The target is the bacterial ribosomal silencing factor RsfS.

Target sequence: MNSSKLSKFIAKSMDGKKAENIIIINLKKIKNSVTDYFVLATGNSNIHIESIANGIEYDVFKKFNEKPWNKEGVNNSEWVLIDFINVVAHIFNPDTRETYNLEKLWGDGDLINNNNEKK

Starting antibody Fv: VH: EVQLVESGGGLVQPGGSLKLSCAASGFTFSSSSMNWVRQAPGKGLEWVARIFSKSWNYDTYYADSVKDRFTISRDDSKNTAYLQMNNLKTEDTAVYYCARFRYSSEEISFYWGQGTLVTVSS VL: QTVVTQEPSLTVSPGGTVTLTCGSSTGPGPYAGLRNWVQQKPGQAPRGLIGSTSNRLSGTPARFSGSLLGGKAALTLSGVQPEDEAEYYCLLLLGKSGVFGGGTKLTVL

Co-folded model of the target and the binder:
Amino acid sequence: MNSSKLSKFIAKSMDGKKAENIIIINLKKIKNSVTDYFVLATGNSNIHIESIANGIEYDVFKKFNEKPWNKEGVNNSEWVLIDFINVVAHIFNPDTRETYNLEKLWGDGDLINNNNEKK
Amino acid sequence: EVQLVESGGGLVQPGGSLKLSCAASGFTFSSSSMNWVRQAPGKGLEWVARIFSKSWNYDTYYADSVKDRFTISRDDSKNTAYLQMNNLKTEDTAVYYCARFRYSSEEISFYWGQGTLVTVSS
Amino acid sequence: QTVVTQEPSLTVSPGGTVTLTCGSSTGPGPYAGLRNWVQQKPGQAPRGLIGSTSNRLSGTPARFSGSLLGGKAALTLSGVQPEDEAEYYCLLLLGKSGVFGGGTKLTVL
């Protein structure tokens, strides 16, 4: 499974659930990176975040027959992490998105795709 | 070769003001975030402030200990970052380092200046 | 308030192996921020050693390695040399800010 294709598919799944501020971070460009891509999104409520997360799992399984390796934060719904090994999805509430701000953490270079493919 | 050169340190009385400069060369300054880190005599390192590039709207962030007293800024045409320090206190006495912490496809790099000493004493 | 915790001091014999750890009080594991290692020798400016958990920075000797160990960032020195005697800071970079640990003073005896 191509990790670039999976990252774009996850972003499209997030968009279909009306997630906000969807960003792909290309960590594949960094040597010895622990994963290939982060896909970030913001949900407006606990229910919305859960809906986005469940949508990703459903859509990825339907399309690629892949299940996540790990999930974190599902019960809290402030920050849900879904780990597909080569791609890690992050769904934040707005306050947590601001606090950890992964896009600025990794965005001090060329790692964020300015031409996000939202087809 | 990356160089960061701090200047503007000195002796100042409590309540006074001082402006530090960090002259940068050897990299594309306008696309990099910049940091100030300080070290009080005999103490550890403390992150002070960060300013992002134009692509991130020059956003600024501060340690709670200096918030509302210090202002980080930059001038991309001069490849220079600044730290305006107002209402200085004796606990602000430290060596102040300019630092670049960068994560890109080409490199992960941490560069530090030599530091400039600020002494706040009556 | 995020706190980064390091051993205050460690001692190792020349040629020995030592591991320094870096714990954080918050976040859902290693993705919550970037864990970095900085060396400082007496009278000198700090120097970066390891970025993003495990990436050796330019000029960092191969005897330094970074990893995750039990949910903490770890800096392992194998085959320690006398010149490795220094203070080692863990820097947790968050998107907005940074937090240094208190530093580990490594003594080589």

All structures and outcomes here are computer predictions, and none has been measured.

The first mutant changes H:tyrosine 103 to lysine and ranks worse than the start. (H: and L: mark the binder's heavy and light chains, each numbered sequentially; target residues have no prefix.) In CDR-H3, both side chains lie against Trp106, but a flexible, charged lysine is probably a poorer partner for the indole than an aromatic ring. A new salt bridge from H:Arg50 to Asp108 does not make up the difference.

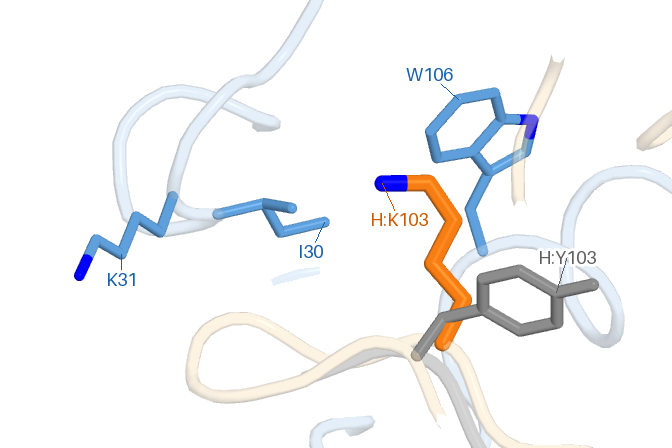
H:tyrosine 103 to lysine near Ile30, Lys31 and Trp106, with the old side chain in gray overlaid on the new pose, the new one in orange and target residues in blue. Throughout, dashed lines are the polar contacts of just the one model drawn; a bond that most other predictions lack is treated as absent in the text.

Changing L:glycine 95 to valine in CDR-L3 brings a predicted gain, and this mutant becomes the current lead. The glycine's backbone hydrogen bond to Tyr100 gives way to contacts with Asn101, Lys104 and Leu105, suggesting that a compact nonpolar group fills unused space. Elsewhere, H:Ser31 and H:Arg102 gain hydrogen bonds to Gly109 and H:Arg50 pairs with Asp108, while contacts with Gly107 and Lys29 are lost.

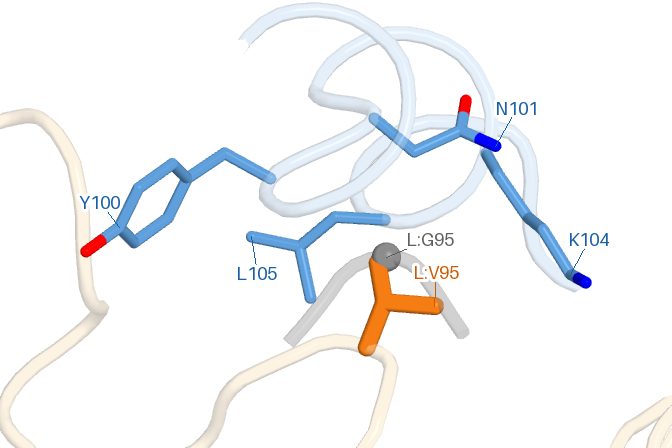
L:glycine 95 to valine, with Tyr100, Asn101, Lys104 and Leu105.

Combining H:arginine 50 to tyrosine with H:tyrosine 103 to valine scores far below the current lead. H:Tyr50, in CDR-H2, cannot keep the salt bridge to Asp108 and finds no stable partner. H:Val103 still meets Trp106 but lacks the backbone hydrogen bond to Asp108 that the tyrosine makes in the current lead. Either replacement could be responsible, or both.

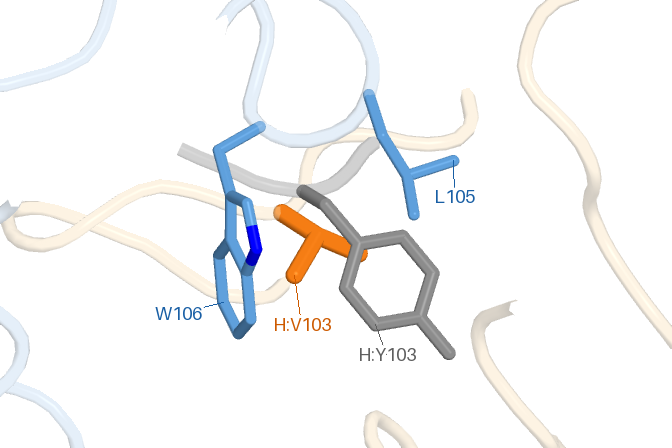
H:tyrosine 103 to valine, beside Leu105 and Trp106.

With H:tryptophan 56 to glutamate in CDR-H2, the modelled interface deteriorates sharply. The tryptophan covers Glu103 and Lys104, whereas glutamate reaches only Lys104, forming a salt bridge. Heavy-chain links to Asp108 and Gly109 also drop away. A broad ring seems more useful here than another negative charge, especially beside the acidic Glu103.

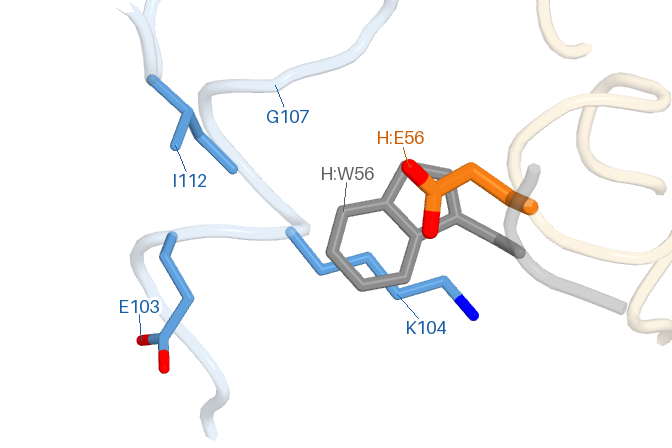
H:tryptophan 56 to glutamate, with Glu103, Lys104, Gly107 and Ile112.

The replacement of H:serine 31 to histidine in CDR-H1 leaves the ranking about the same and is not kept. Histidine adds contact with Gly109 and preserves the hydrogen bond to it. That bond joins the two backbones, which may explain why the side chain can change with little effect.

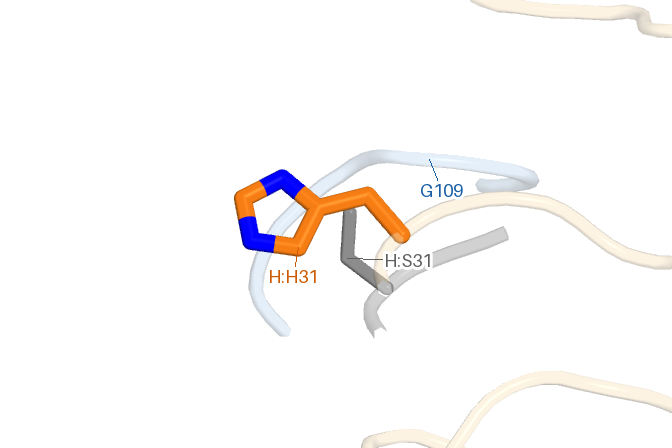
H:serine 31 to histidine, next to Gly109.

Taking L:valine 95 to leucine is computed to be unfavorable. Leucine still touches Asn101 and Lys104 but loses Leu105, and the salt bridges from L:Lys96 to Glu98 and from H:Arg50 to Asp108 disappear. Since both side chains are nonpolar, the extra length is the likely problem.

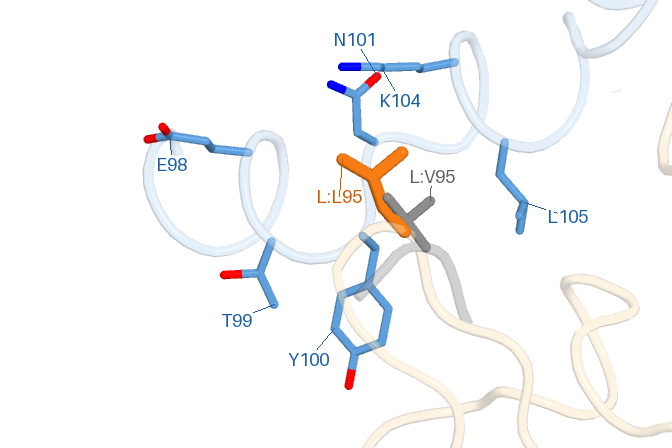
L:valine 95 to leucine, with Glu98, Asn101, Lys104 and Leu105.

At the same position, L:valine 95 to glutamine gives a large predicted loss. Glutamine hydrogen-bonds to Asn101, Lys104 and the Glu98 backbone, yet both this position and L:Leu34 lose Leu105, which meets L:Leu93 and H:Tyr103 instead. The added bonds apparently cannot pay for fitting a longer, polar side chain into this space.

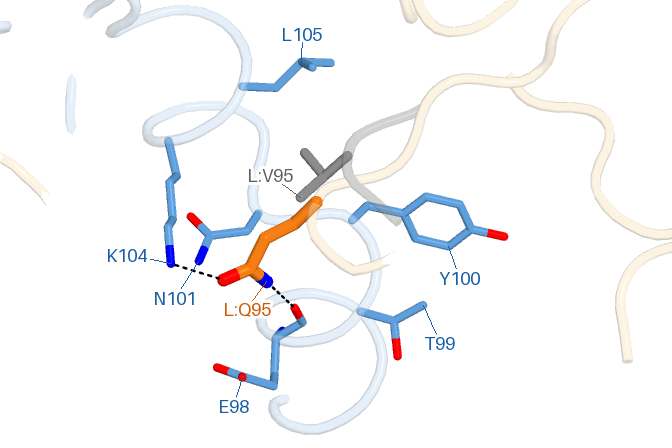
L:valine 95 to glutamine, with Glu98, Asn101, Lys104 and Leu105.

A mutant carrying H:isoleucine 108 to phenylalanine and L:proline 28 to alanine ranks worse. In CDR-H3, the isoleucine rests against Ile30 and Trp106, while the bulkier phenylalanine holds neither. In CDR-L1, alanine retains the proline's contact with Trp79. Backbone hydrogen bonds to Asp108 and Gly109 are also lost. The visible losses lie on the heavy chain, but removing the proline's rigidity could contribute too.

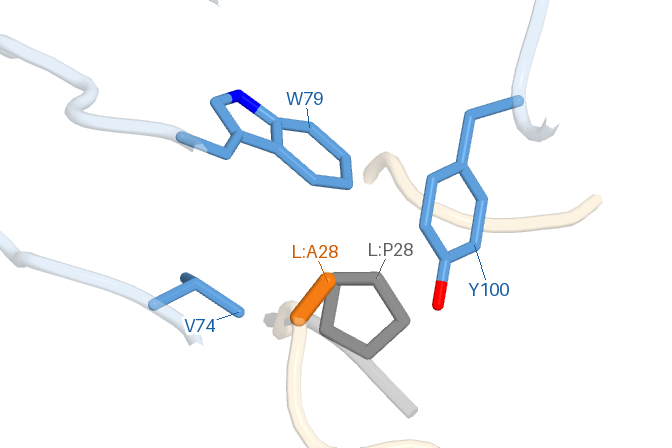
L:proline 28 to alanine, near Val74, Trp79 and Tyr100.

Together, H:serine 31 to tyrosine and H:phenylalanine 101 to glutamate score below the current lead. H:Tyr31 gives up the backbone bond to Gly109 and only grazes Asp108, while H:Glu101 in CDR-H3 loses the phenylalanine's faint contact with Asp108. That aspartate also loses its bond to the H:Ser33 backbone and its salt bridge to H:Arg50. Crowding by the ring and repulsion between the acids are both plausible causes.

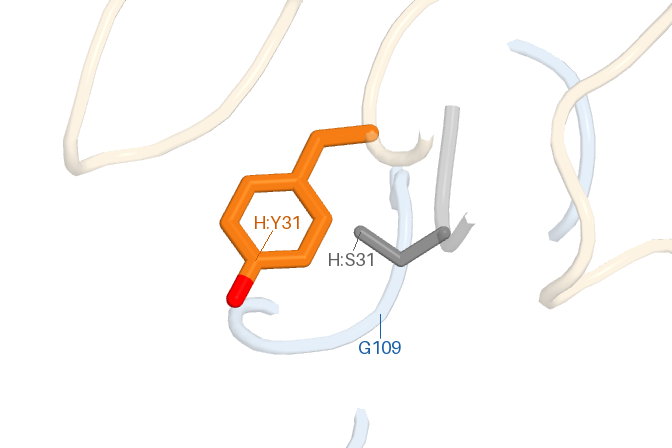
H:serine 31 to tyrosine, next to Gly109.

Pairing H:serine 55 to alanine with H:aspartate 59 to leucine, both in CDR-H2, is computed to be strongly unfavorable. In the current lead, the serine touches Ile112 and the aspartate forms a salt bridge with Lys104. The mutant cannot be placed reliably on the target, so its contacts are unknown. Removing the lysine's charge partner is a reasonable but unproven explanation.

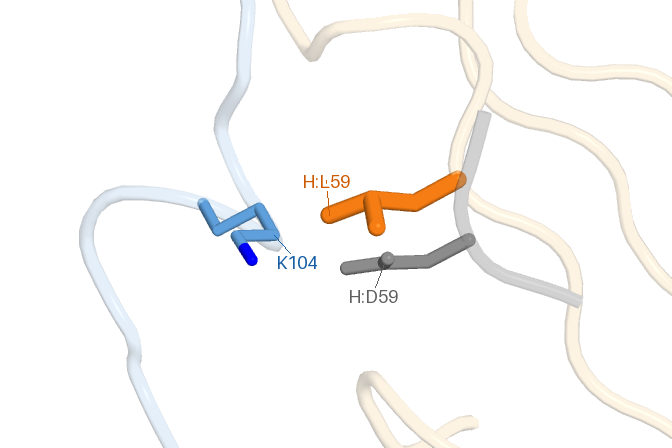
H:aspartate 59 to leucine, with Lys104.

Changing L:threonine 53 to valine in CDR-L2 scores about level with the current lead and is not carried forward. The threonine's contact with Val34 fades, while H:Tyr103 picks up Leu105. The Val34 contact may simply contribute little.

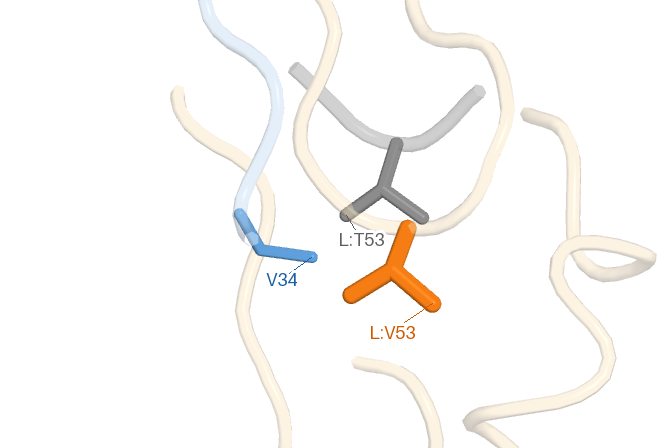
L:threonine 53 to valine, near Val34.

With L:leucine 34 to isoleucine in CDR-L1, the modelled interface improves, and this mutant takes over as the current lead. Both isomers sit against Leu105 and Trp106, so the partners alone do not explain the gain; branching nearer the backbone may fit this hydrophobic patch better. H:Asp59 also settles against Lys104, while the links from H:Arg50 to Asp108 and H:Arg102 to Gly109 are lost.

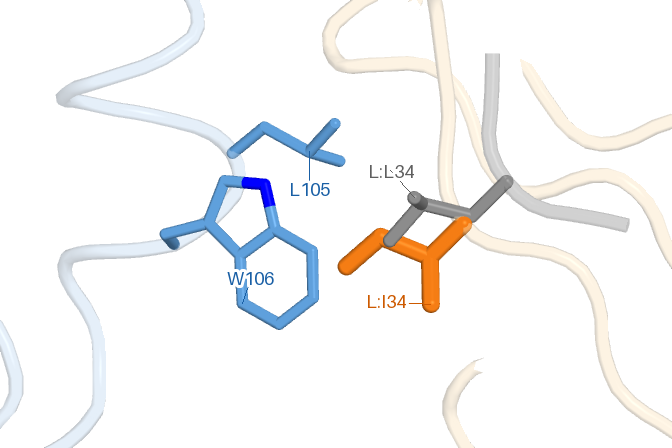
L:leucine 34 to isoleucine, beside Leu105 and Trp106.

The mutant with H:tyrosine 103 to serine and L:tyrosine 31 to leucine ranks far worse. Serine only brushes Leu105, Trp106 and Asp108, where the tyrosine leans on Trp106. In CDR-L1, L:Tyr31 spans the strand residues Phe38, Leu81, Val88 and His90, but leucine reaches only Leu81 and Val88. Each replacement removes aromatic surface, and their costs cannot be separated.

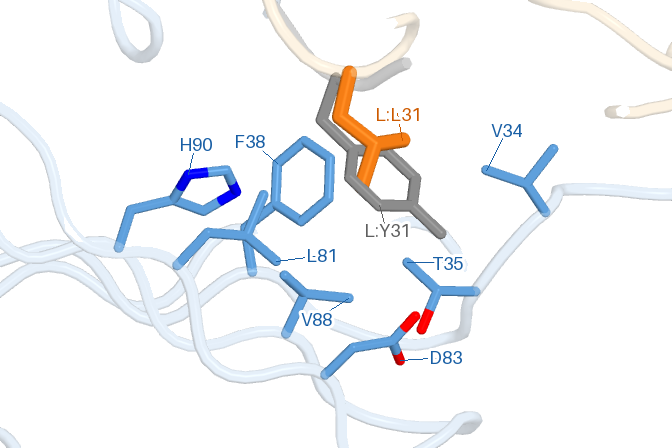
L:tyrosine 31 to leucine, with Phe38, Leu81, Val88 and His90.

Combining H:phenylalanine 52 to tyrosine with L:valine 95 to alanine scores above the current lead, and both are carried forward. The CDR-H2 ring stays against Lys104. Alanine keeps Asn101 and Leu105 while releasing Tyr100 and Lys104, and neighboring L:Lys96 gains a hydrogen bond to the Glu98 backbone. The smaller side chain may let CDR-L3 settle, but the gain could equally come from the tyrosine.

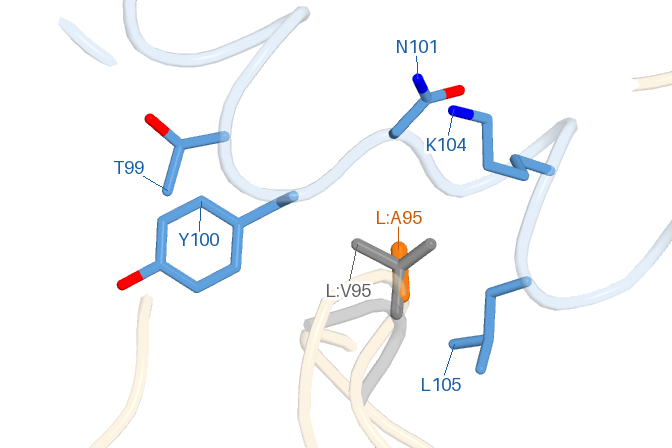
L:valine 95 to alanine, with Tyr100, Asn101, Lys104 and Leu105.

Taking H:tyrosine 52 to valine produces a large predicted loss. Valine no longer reaches Lys104, and CDR-H3 loses contacts with Trp106, Asp108 and Asp110 as the light chain gains others with Asn32, Val34 and Val74. This pattern suggests that the ring helps set the position of the whole Fv.

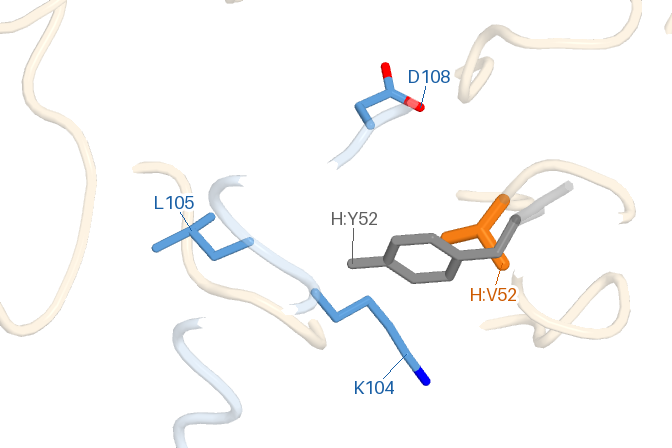
H:tyrosine 52 to valine, near Lys104, Leu105 and Asp108.

Changing H:arginine 102 to lysine in CDR-H3 is computed to be roughly neutral, so the current lead stands. The arginine's hydrogen bond to the Asp108 backbone is lost and lysine makes no lasting contact, implying that this bond adds little.

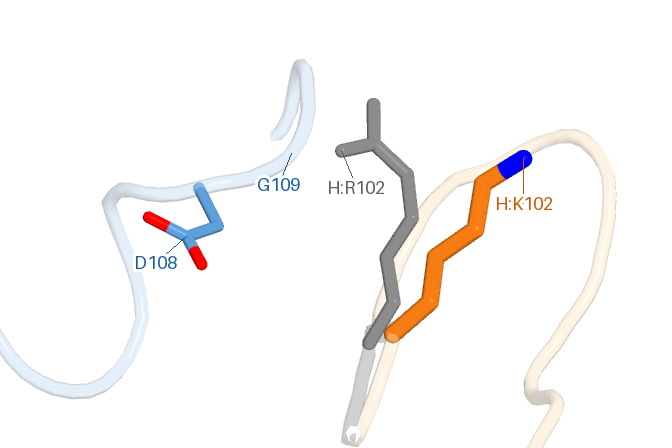
H:arginine 102 to lysine, with Asp108 and Gly109.

The best design overall carries H:phenylalanine 52 to tyrosine, L:leucine 34 to isoleucine and L:glycine 95 to alanine. It ranks far better than the start, and its interface is predicted with confidence.

Final sequence: VH: EVQLVESGGGLVQPGGSLKLSCAASGFTFSSSSMNWVRQAPGKGLEWVARIYSKSWNYDTYYADSVKDRFTISRDDSKNTAYLQMNNLKTEDTAVYYCARFRYSSEEISFYWGQGTLVTVSS VL: QTVVTQEPSLTVSPGGTVTLTCGSSTGPGPYAGIRNWVQQKPGQAPRGLIGSTSNRLSGTPARFSGSLLGGKAALTLSGVQPEDEAEYYCLLLLAKSGVFGGGTKLTVL

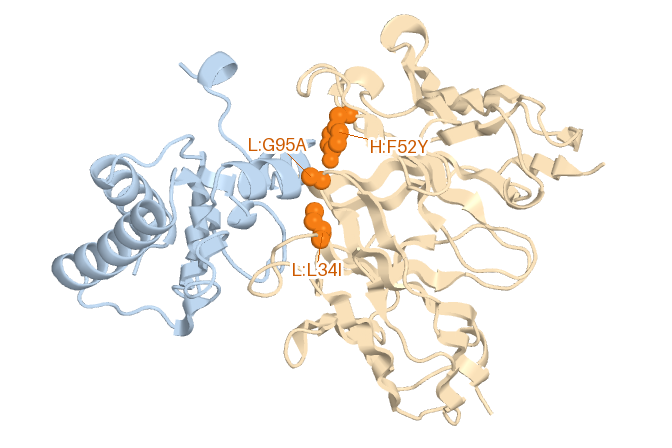
The final complex, with RsfS in pale blue, the binder in pale orange and side chains that differ from the start as orange spheres.

The predictions favor a binder built around the helical stretch from Glu103 to Gly107. Lys104 is best served by rings at H:52 and H:56, alongside a salt bridge from H:Asp59 and a hydrogen bond from H:Tyr61. Leu105 and Trp106 favor closely fitted hydrophobic surface: isoleucine at L:34, tyrosine at H:103 and a small side chain at L:95, either valine or, together with H:Tyr52, alanine.

Around this core, L:Tyr31 covers the target's strands and H:Ile108 meets Ile30, and both look worth keeping, although the evidence comes from paired replacements. H:Ser33 and H:Ser105 supply hydrogen bonds to Asp108 and Asp110 but remain untested. Histidine at H:31, lysine at H:102 and valine at L:53 are tolerated. The predictions argue against exchanging the interface rings for small or charged residues, lengthening L:95 beyond valine, or giving up a close nonpolar fit for extra hydrogen bonds or salt bridges.